# Reading the interface of a minibinder for WapI

The target, immunity protein WapI from Bacillus (possibly one domain of it): MAKIKDDCIELELTPRRYQELDDDPFILSVFELLENKKAVVRDFSAVLLESEYKVLISGIETMIKGNQDSISLETIEPFLFLSIDQENGNYRIKIKIIFDDYKESKSNSNLFEINCNEEKLESFVTALKLNLENTKNPSKLP

The starting design, an 82-residue minibinder: QRYPIPQLYEAFKKWGSKEELEIIKEVLEIARDKEVSKELREGIKEMLYNAGKAVFNEKDFQAIKGDLVKRMNKIIAIVRSQ

Folding the sequences together gives this model.
């Protein structure tokens, strides 16, 4: 599982498998957001593009190498805004949930922040990469 | 139900041509690309969402596919001209 948290906010964003076939750009995913241990979002049937995961992974890796101070990602559905900013080895992950008016008649968005160190961010990106690789070879058993 | 755009993609996979499937794949990448203007990205998302809500079977898909593919090709042409 790919999870990152601080004392207050916990985000899981785990690629599980292609929705149908290997050539499907949508990856069935776990999307869970907890605030003070209470679920704000719990969606085991979320779908994200493979390219959305690749942008996130590449962006985090570039930040850890010191080549960028910030990255951002907007996902198509579910509509999420993710950004990560770095200052002096401290990382701030911003998560904005935007409910599309075309889906439901609810008001938009809560903003959530996770503050973490580089070690936690490295663990998160390593988990993202491993889980994304596993979606390509779901049944490779010894 | 909750994710009309992935459902529209599955309709293209089931009932569209290989060429049409590649067109929607490219448009999906345009829609997530932050180098593309926010106005265009939002328009693509709205277009695909409304199309996805309208398709429940092959008959529905075939009824809207022609116009949708024309719009997607125009979007690709706009982006490629930059």
């Amino acid at each position: 599982m790919a999870k990152i948290k601080d004392d207050c906010i916990e985000l899981e964003l785990t690629p599980r498998r292609y929705q149908e076939l290997d050539d499907d750009p949508f990856i069935l995913s776990v999307f869970e957001l907890l605030e003070n241990k209470k679920a704000v979002v719990r969606d085991f049937s979320a779908v994200l593009l493979e390219s959305e995961y690749k942008v996130l992974i590449s962006g985090i890796e570039t930040m850890i190498k010191g080549n960028q101070d910030s990255i951002s990602l907007e996902t198509i559905e579910p509509f999420l805004f993710l950004s990560i900013d770095q200052e002096n080895g401290n990382y701030r992950i911003k998560i904005k949930i935007i409910f599309d008016d075309y889906k439901e008649s609810k008001s938009n968005s809560n903003l959530f922040e996770i503050n973490c160190n580089e070690e936690k961010l490295e663990s998160f990106v390593t988990a993202l990469k491993l889980n994304l690789e596993n979606t390509k070879n779901p049944s490779k058993l010894p | 139900q909750r994710y009309p755009i992935p459902q529209l993609y599955e309709a293209f996979k089931k009932w569209g041509s290989k060429e049409e499937l590649e067109i929607i794949k490219e448009v999906l990448e345009i829609a997530r690309d932050k180098e593309v203007s926010k106005e265009l990205r939002e328009g693509i998302k709205e277009m695909l969402y409304n199309a996805g809500k309208a398709v429940f079977n092959e008959k529905d898909f075939q009824a809207i596919k022609g116009d949708l593919v024309k719009r997607m090709n125009k979007i690709i042409a706009i982006v490629r001209s930059q």

The site combined the target's hydrophobic Phe26, Val47, Leu49, Ile76 and Pro78 with its acidic Asp24, Asp43, Glu74 and Glu77. The binder's opening loop and helix 1 lay against target Phe26 and Glu77, helix 2 reached target Ser51, and helix 3 met target Glu74 and Tyr102. All structures and effects on binding here were computed, not measured in a laboratory.

## 1. Tyr3Thr

Tyr3Thr was predicted to bind worse than the start. In the opening loop, Tyr3 had hydrogen-bonded to target Asp43 and rested against Ala46, Glu77 and Pro78. The mutant could not be placed reliably, so its contacts offered no explanation.

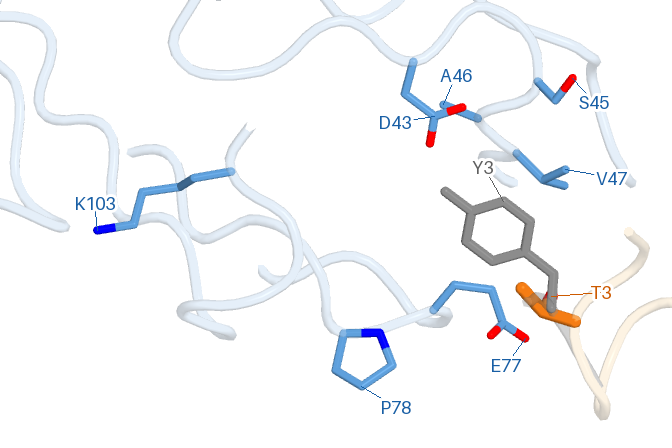
Tyr3Thr, with the old side chain gray, the new one orange, and target residues including Asp43 and Glu77 blue. Throughout, dashed lines are the polar contacts of just the one model drawn; some don't hold up in repeat predictions, and the text doesn't count them.

## 2. Pro6Lys/Tyr49Phe

With Pro6Lys/Tyr49Phe, the modelled interaction got much stronger, making this the running best. In helix 1, Lys6 kept proline's contacts with target Phe26 and Val47, reached Gln19, and added a salt bridge to Asp24 and a backbone hydrogen bond to Glu77. In helix 3, ring 49 moved from target Glu77 and Tyr102 to Pro78 and Phe99. Lysine plausibly suited a hydrophobic patch with an acidic edge, but neither edit was isolated here.

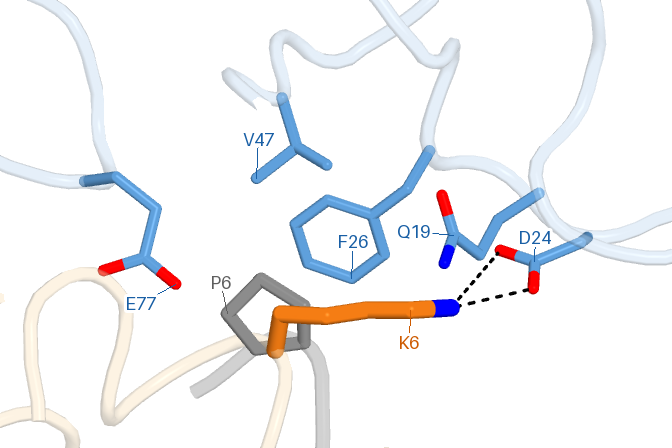
Pro6Lys among target Gln19, Asp24, Phe26, Val47 and Glu77.

## 3. Leu28Gln/Lys34Phe

Leu28Gln/Lys34Phe was far inferior by the score. Gln28 in helix 2 still met target Phe26 and Ile76, but set a polar amide against them. In the following loop, Phe34 replaced hydrogen bonding to target Ser72 with packing against Ser72 and Glu74. Either could have been costly.

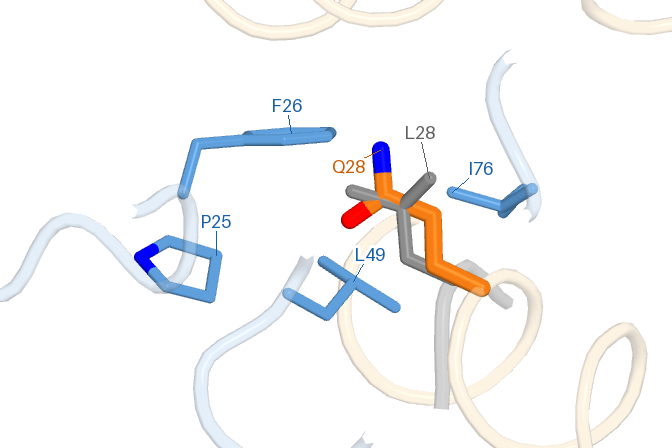
Leu28Gln beside target Phe26, Leu49 and Ile76.

## 4. Lys25Asn

Lys25Asn was much less likely to bind, by the model. Lys25 in helix 2 had only grazed target Asp23 and Pro25, and asparagine brushed Pro25 alone. Elsewhere, binder Glu29 and Lys34 lost their hydrogen bonds to target Ser51 and Ser72, suggesting an indirect cost.

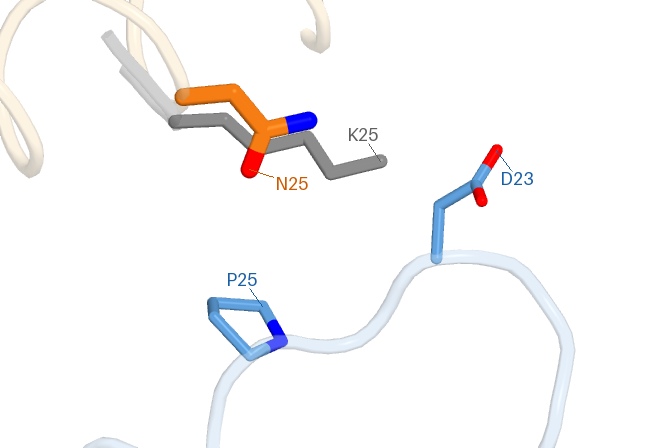
Lys25Asn near target Asp23 and Pro25.

## 5. Arg32Glu

Arg32Glu was computed to be unfavorable. This helix 2 position lost its hydrogen bond to target Ser51 and now held a negative charge near target Glu52, probably repelling it. Binder Glu29 and Lys34 also lost hydrogen bonds.

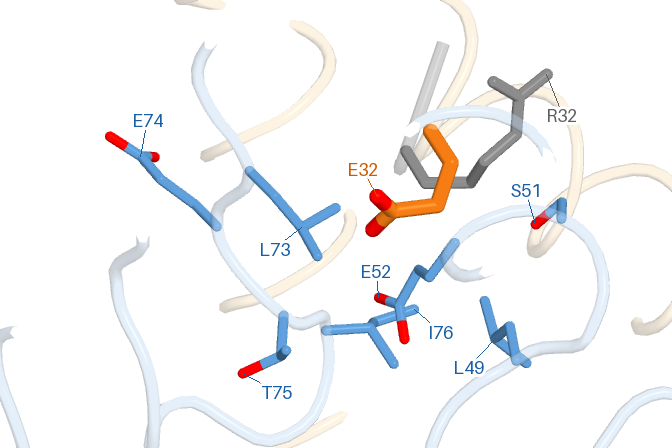
Arg32Glu facing target Leu49, Ser51 and Glu52.

## 6. Arg2Tyr/Tyr9Arg

Predicted binding was far worse for Arg2Tyr/Tyr9Arg. Binder Arg2 had formed a salt bridge with target Asp43, while Tyr9 in helix 1 had covered target Pro25 and Phe26. No dependable bound arrangement emerged, leaving the cause unresolved.

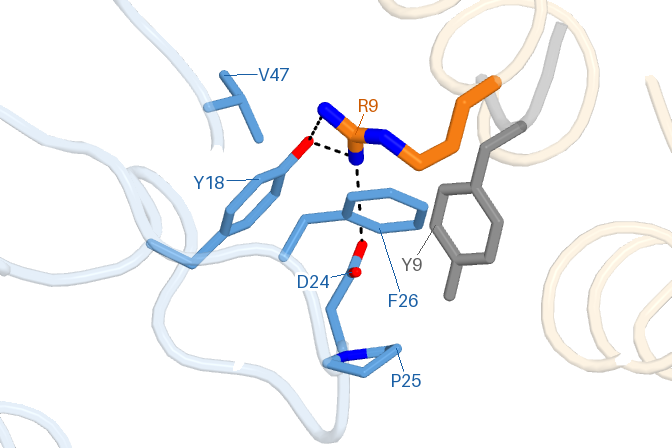
Tyr9Arg beside target Asp24, Pro25 and Phe26.

## 7. Tyr3Glu

Tyr3Glu made the modelled interaction much weaker. Tyrosine had hydrogen-bonded to target Asp43 and Tyr102 and nestled among Ala46, Val47, Glu77 and Phe79. Glutamate retained only the Val47 contact, and its charge was probably unwelcome among the target's acids.

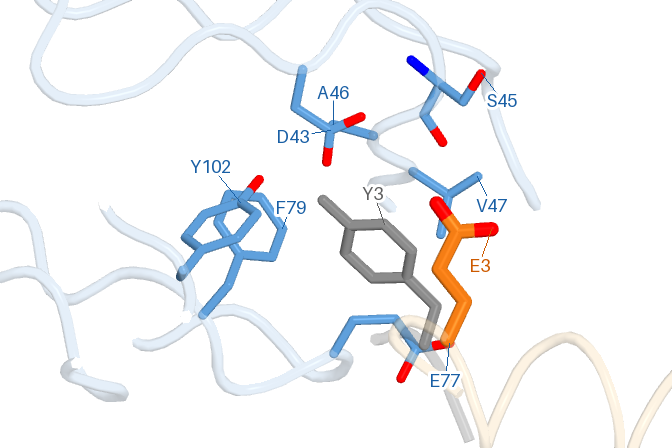
Tyr3Glu among target Asp43, Val47, Glu77 and Phe79.

## 8. Tyr3His/Lys34Pro

Tyr3His/Lys34Pro was computed to be highly unfavorable. His3 hydrogen-bonded to target Asp43 and the Ser45 backbone, but the smaller ring missed Ala46 and Phe79. Pro34, lacking a hydrogen-bond donor, let go of target Ser72. The two effects could not be separated.

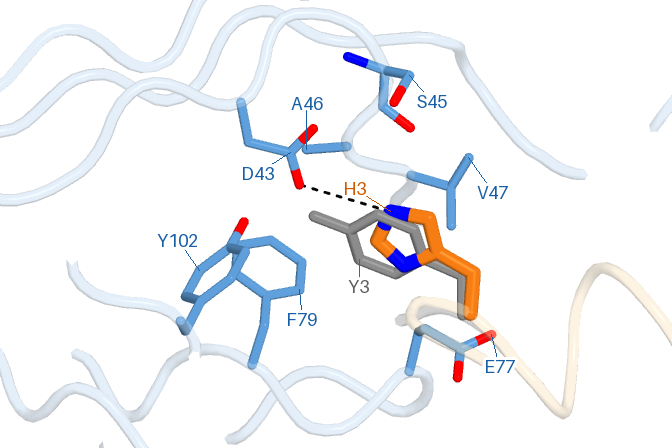
Tyr3His with target Asp43, Ser45 and Phe79.

## 9. Tyr3His/Lys45Arg

By the score, Tyr3His/Lys45Arg was inferior to the running best. His3 reached target Ser45, Val47 and Glu77 but lost Asp43. In helix 3, Arg45 traded a hydrogen bond to the backbone of target Glu74 for a salt bridge with its side chain. Any benefit from that pairing was apparently outweighed.

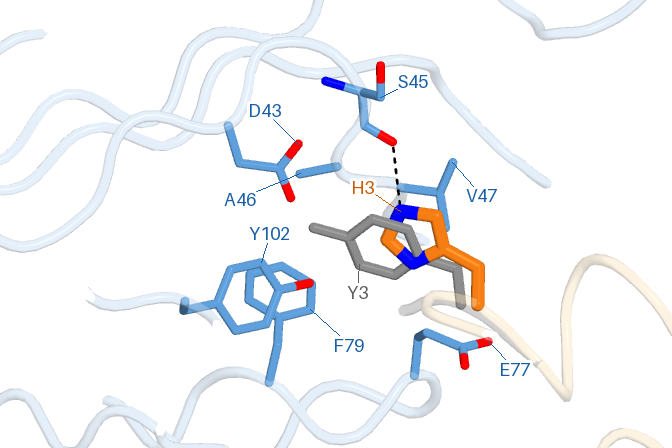
Tyr3His near target Ser45, Val47 and Glu77.

## 10. Arg2Val/Pro4Ser

The model rated Arg2Val/Pro4Ser less likely to bind. Val2 gave up arginine's salt bridge to target Asp43 and its contact with Tyr102, while binder position 4 only skimmed target Glu77 either way. The lost charge was a plausible but unproven cause.

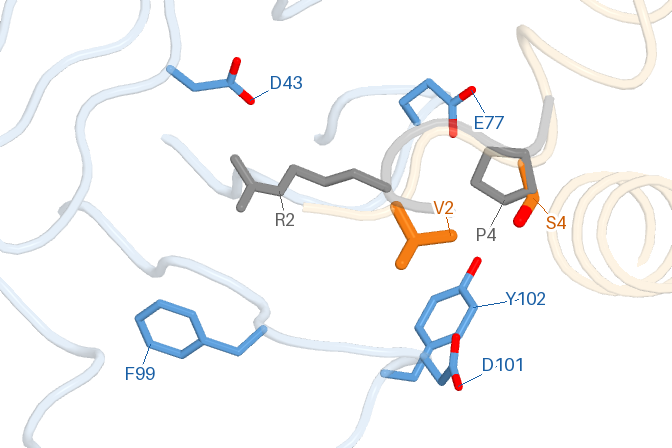
Arg2Val/Pro4Ser with target Asp43, Glu77 and Tyr102.

## 11. Glu10Asp/Phe49Tyr

Glu10Asp/Phe49Tyr was predicted to bind better and became the running best. Glu10 in helix 1 had sat near target Glu20 and Asp24; the shorter aspartate was close only to Asp24, perhaps easing repulsion. The restored Tyr49 kept target Pro78 but left Phe99. Credit belonged to the pair.

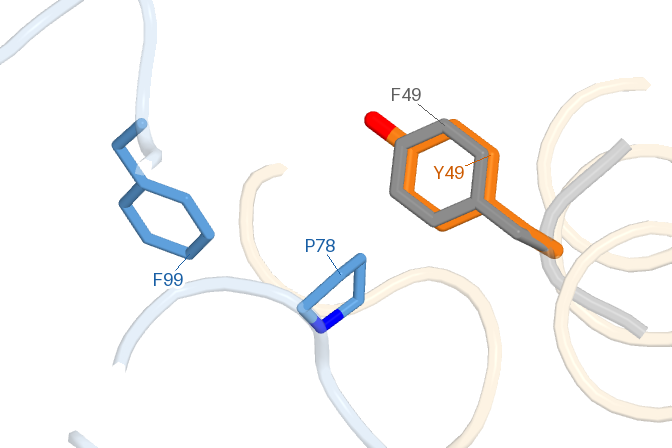
Phe49Tyr beside target Pro78 and Phe99.

## 12. Ala31Gly

Ala31Gly was superior by the score and was carried forward. Removing this helix 2 methyl group left little contact with target Ile76. However, binder Lys25 settled against target Pro25, binder Arg32 reached target Leu49, and binder Lys45 gained a salt bridge to target Glu74. A small reseating of the binder may explain the gain.

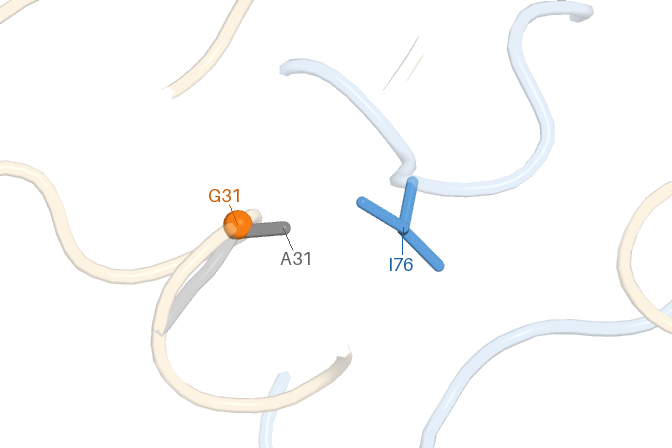
Ala31Gly next to target Ile76.

## 13. Lys6His/Glu29Ser

The modelled interaction got far weaker with Lys6His/Glu29Ser. His6 stayed against target Phe26 and Val47 but lost the salt bridge to Asp24. In helix 2, Ser29 seemed too short to keep glutamate's hydrogen bond to target Ser51. Either loss might have mattered.

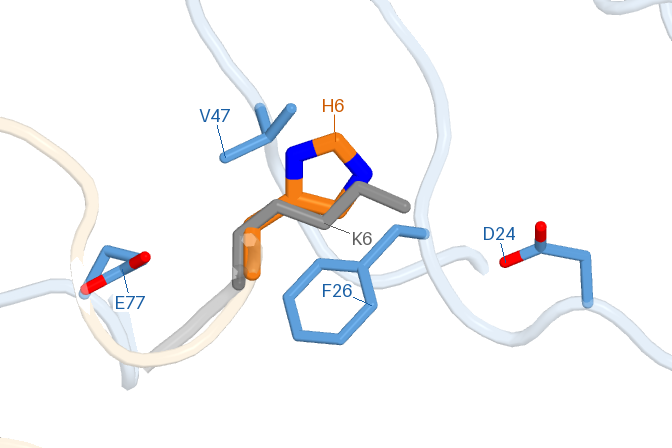
Lys6His among target Asp24, Phe26, Val47 and Glu77.

## 14. Glu29Lys/Tyr49Phe

Glu29Lys/Tyr49Phe was predicted to bind much worse. Lys29 found no stable partner, and binder Arg32 also lost its hydrogen bond to target Ser51. Without a hydroxyl, Phe49 dropped the bond to the target's Asp100 backbone and lay against Pro78 and Phe99.

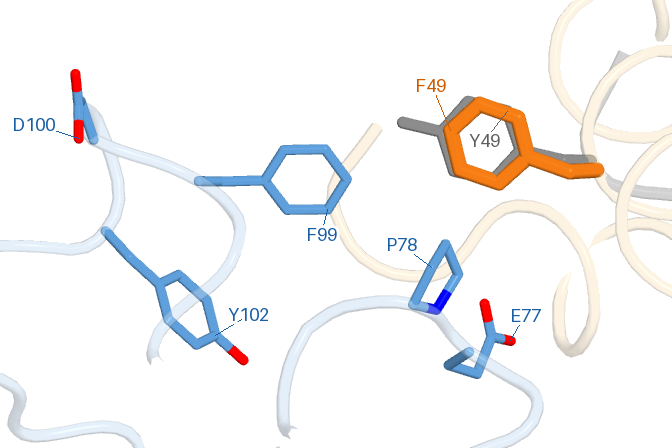
Tyr49Phe with target Pro78, Phe99, Asp100 and Tyr102.

## 15. Tyr3Gln/Glu46Gln

Tyr3Gln/Glu46Gln left predicted binding about unchanged and was not kept. Gln3 lost target Asp43, Ala46 and Phe79 but hydrogen-bonded to the Ser45 backbone. In helix 3, Gln46 lost glutamate's links to target Tyr102 and Lys103. The contacts did not explain why so much loss was tolerated.

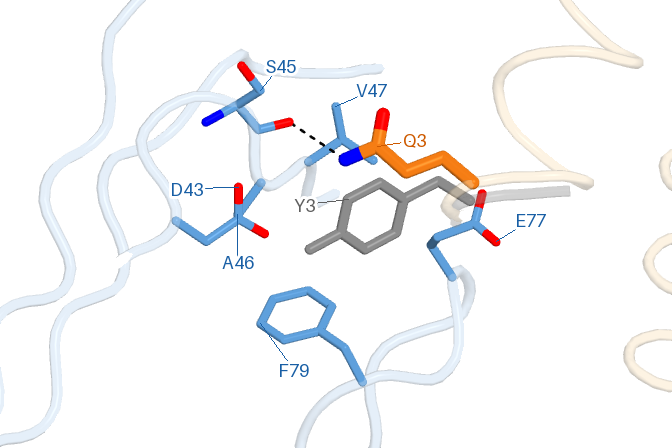
Tyr3Gln near target Asp43, Ser45, Val47 and Glu77.

## 16. Tyr3His/Glu29Leu

By the model, Tyr3His/Glu29Leu was far less likely to bind. His3 preserved most of tyrosine's contacts, missing target Phe79, while nonpolar Leu29 could not hydrogen-bond to target Ser51. Both positions had changed in earlier unfavorable pairs, so neither could be singled out.

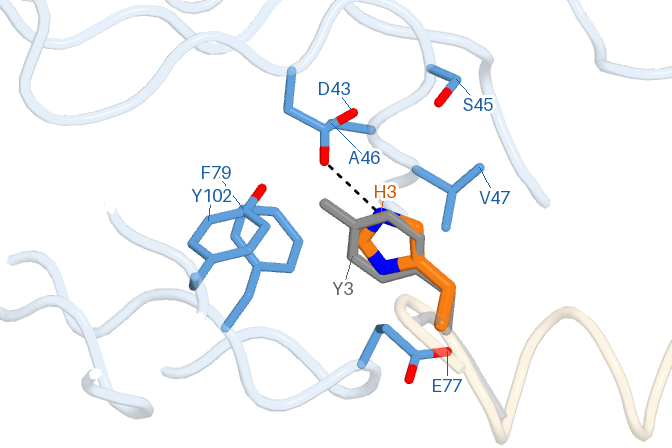
Tyr3His among target Asp43, Ala46, Val47 and Phe79.

## 17. Tyr49Phe

Tyr49Phe alone was computed to be roughly neutral, and the running best stood. The ring stayed on target Pro78, exchanging Tyr102 and the Asp100 hydrogen bond for contact with Asp101. The hydroxyl thus looked dispensable, pointing to Glu29Lys in mutant 14 and, in a different background, Pro6Lys in mutant 2.

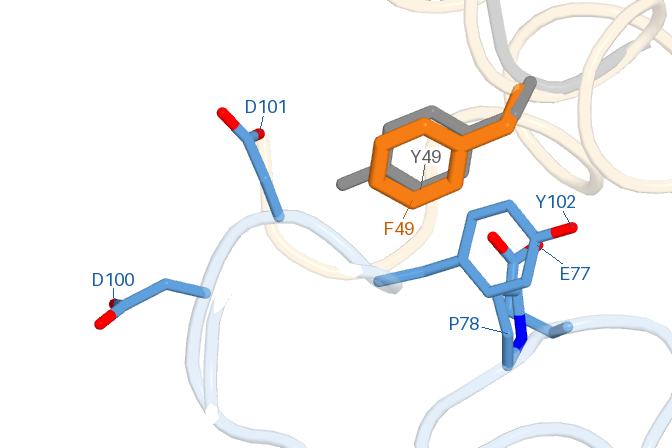
Tyr49Phe beside target Pro78, Asp100, Asp101 and Tyr102.

## 18. Glu29Tyr/Lys34Gln

Glu29Tyr/Lys34Gln scored as greatly inferior. Neither new side chain held a lasting contact, so hydrogen bonding to target Ser51 and Ser72 disappeared. New salt bridges from binder Lys13 and Arg32 to target Asp22 and Glu52, respectively, evidently did not compensate.

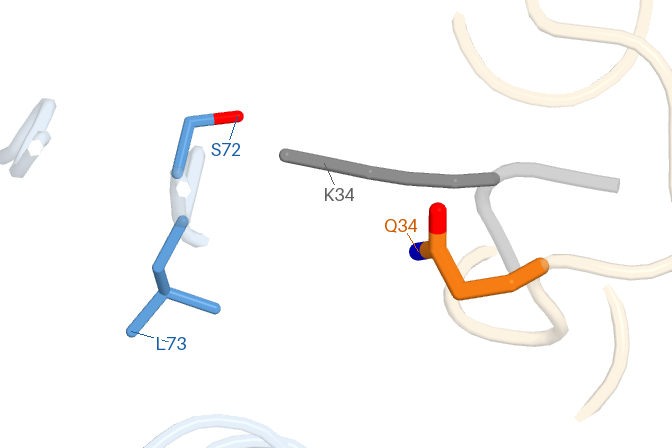
Lys34Gln near target Ser72 and Leu73.

## 19. Lys6His/Asp10His

Lys6His/Asp10His was about as likely to bind as the running best, by the model, and was not adopted. His6 again lost the salt bridge to target Asp24, but His10 removed a negative charge near that same residue, so the effects may have cancelled. Alternatively, the bridge mattered little, which would implicate Glu29Ser in mutant 13.

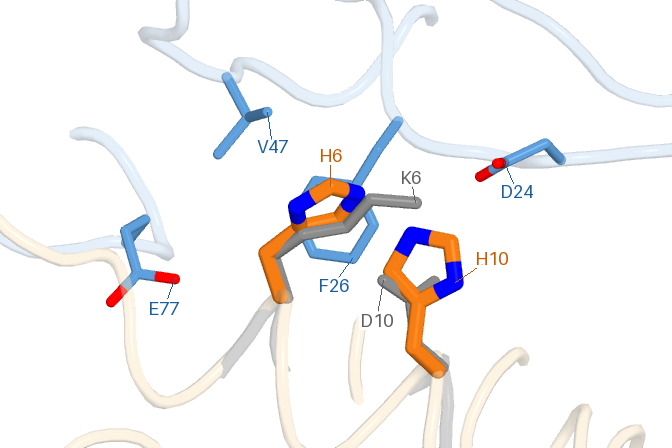
Lys6His/Asp10His with target Asp24, Phe26, Val47 and Glu77.

## The overall best and what WapI wants

Mutant 12 ranked highest. It differed from the start by Pro6Lys/Glu10Asp/Ala31Gly and was predicted to bind far better, with a confidently modelled interface.

Its sequence: QRYPIKQLYDAFKKWGSKEELEIIKEVLEIGRDKEVSKELREGIKEMLYNAGKAVFNEKDFQAIKGDLVKRMNKIIAIVRSQ

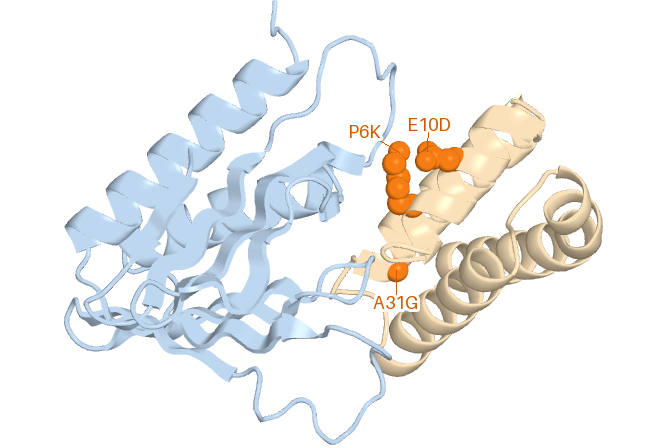
The final complex, with the target pale blue, the binder pale orange and the side chains changed from the start as orange spheres.

The predictions favored long polar side chains in and just after binder helix 2: Glu29 and Arg32 for target Ser51, Lys34 for target Ser72, and Lys25 near target Asp23. Every mutant replacing Glu29 or Lys34 fared far worse, although each carried a second edit. Glycine was preferred to alanine at position 31.

Binder Tyr9 and Leu28 covered target Phe26, as did Lys6, whose charge also reached target Asp24. Binder Lys45 paired with target Glu74, and either tyrosine or phenylalanine at position 49 served against target Pro78. At binder position 3, tyrosine made the broadest contact, and only glutamine, in a double mutant, kept pace with it.

The predictions argued against glutamate at binder positions 3 and 32, both near target acids, and against threonine at 3 or asparagine at 25. Paired edits also cautioned against histidine at 3, giving up Arg2, and putting arginine at 9 or glutamine at 28, the positions facing the target's hydrophobic Phe26.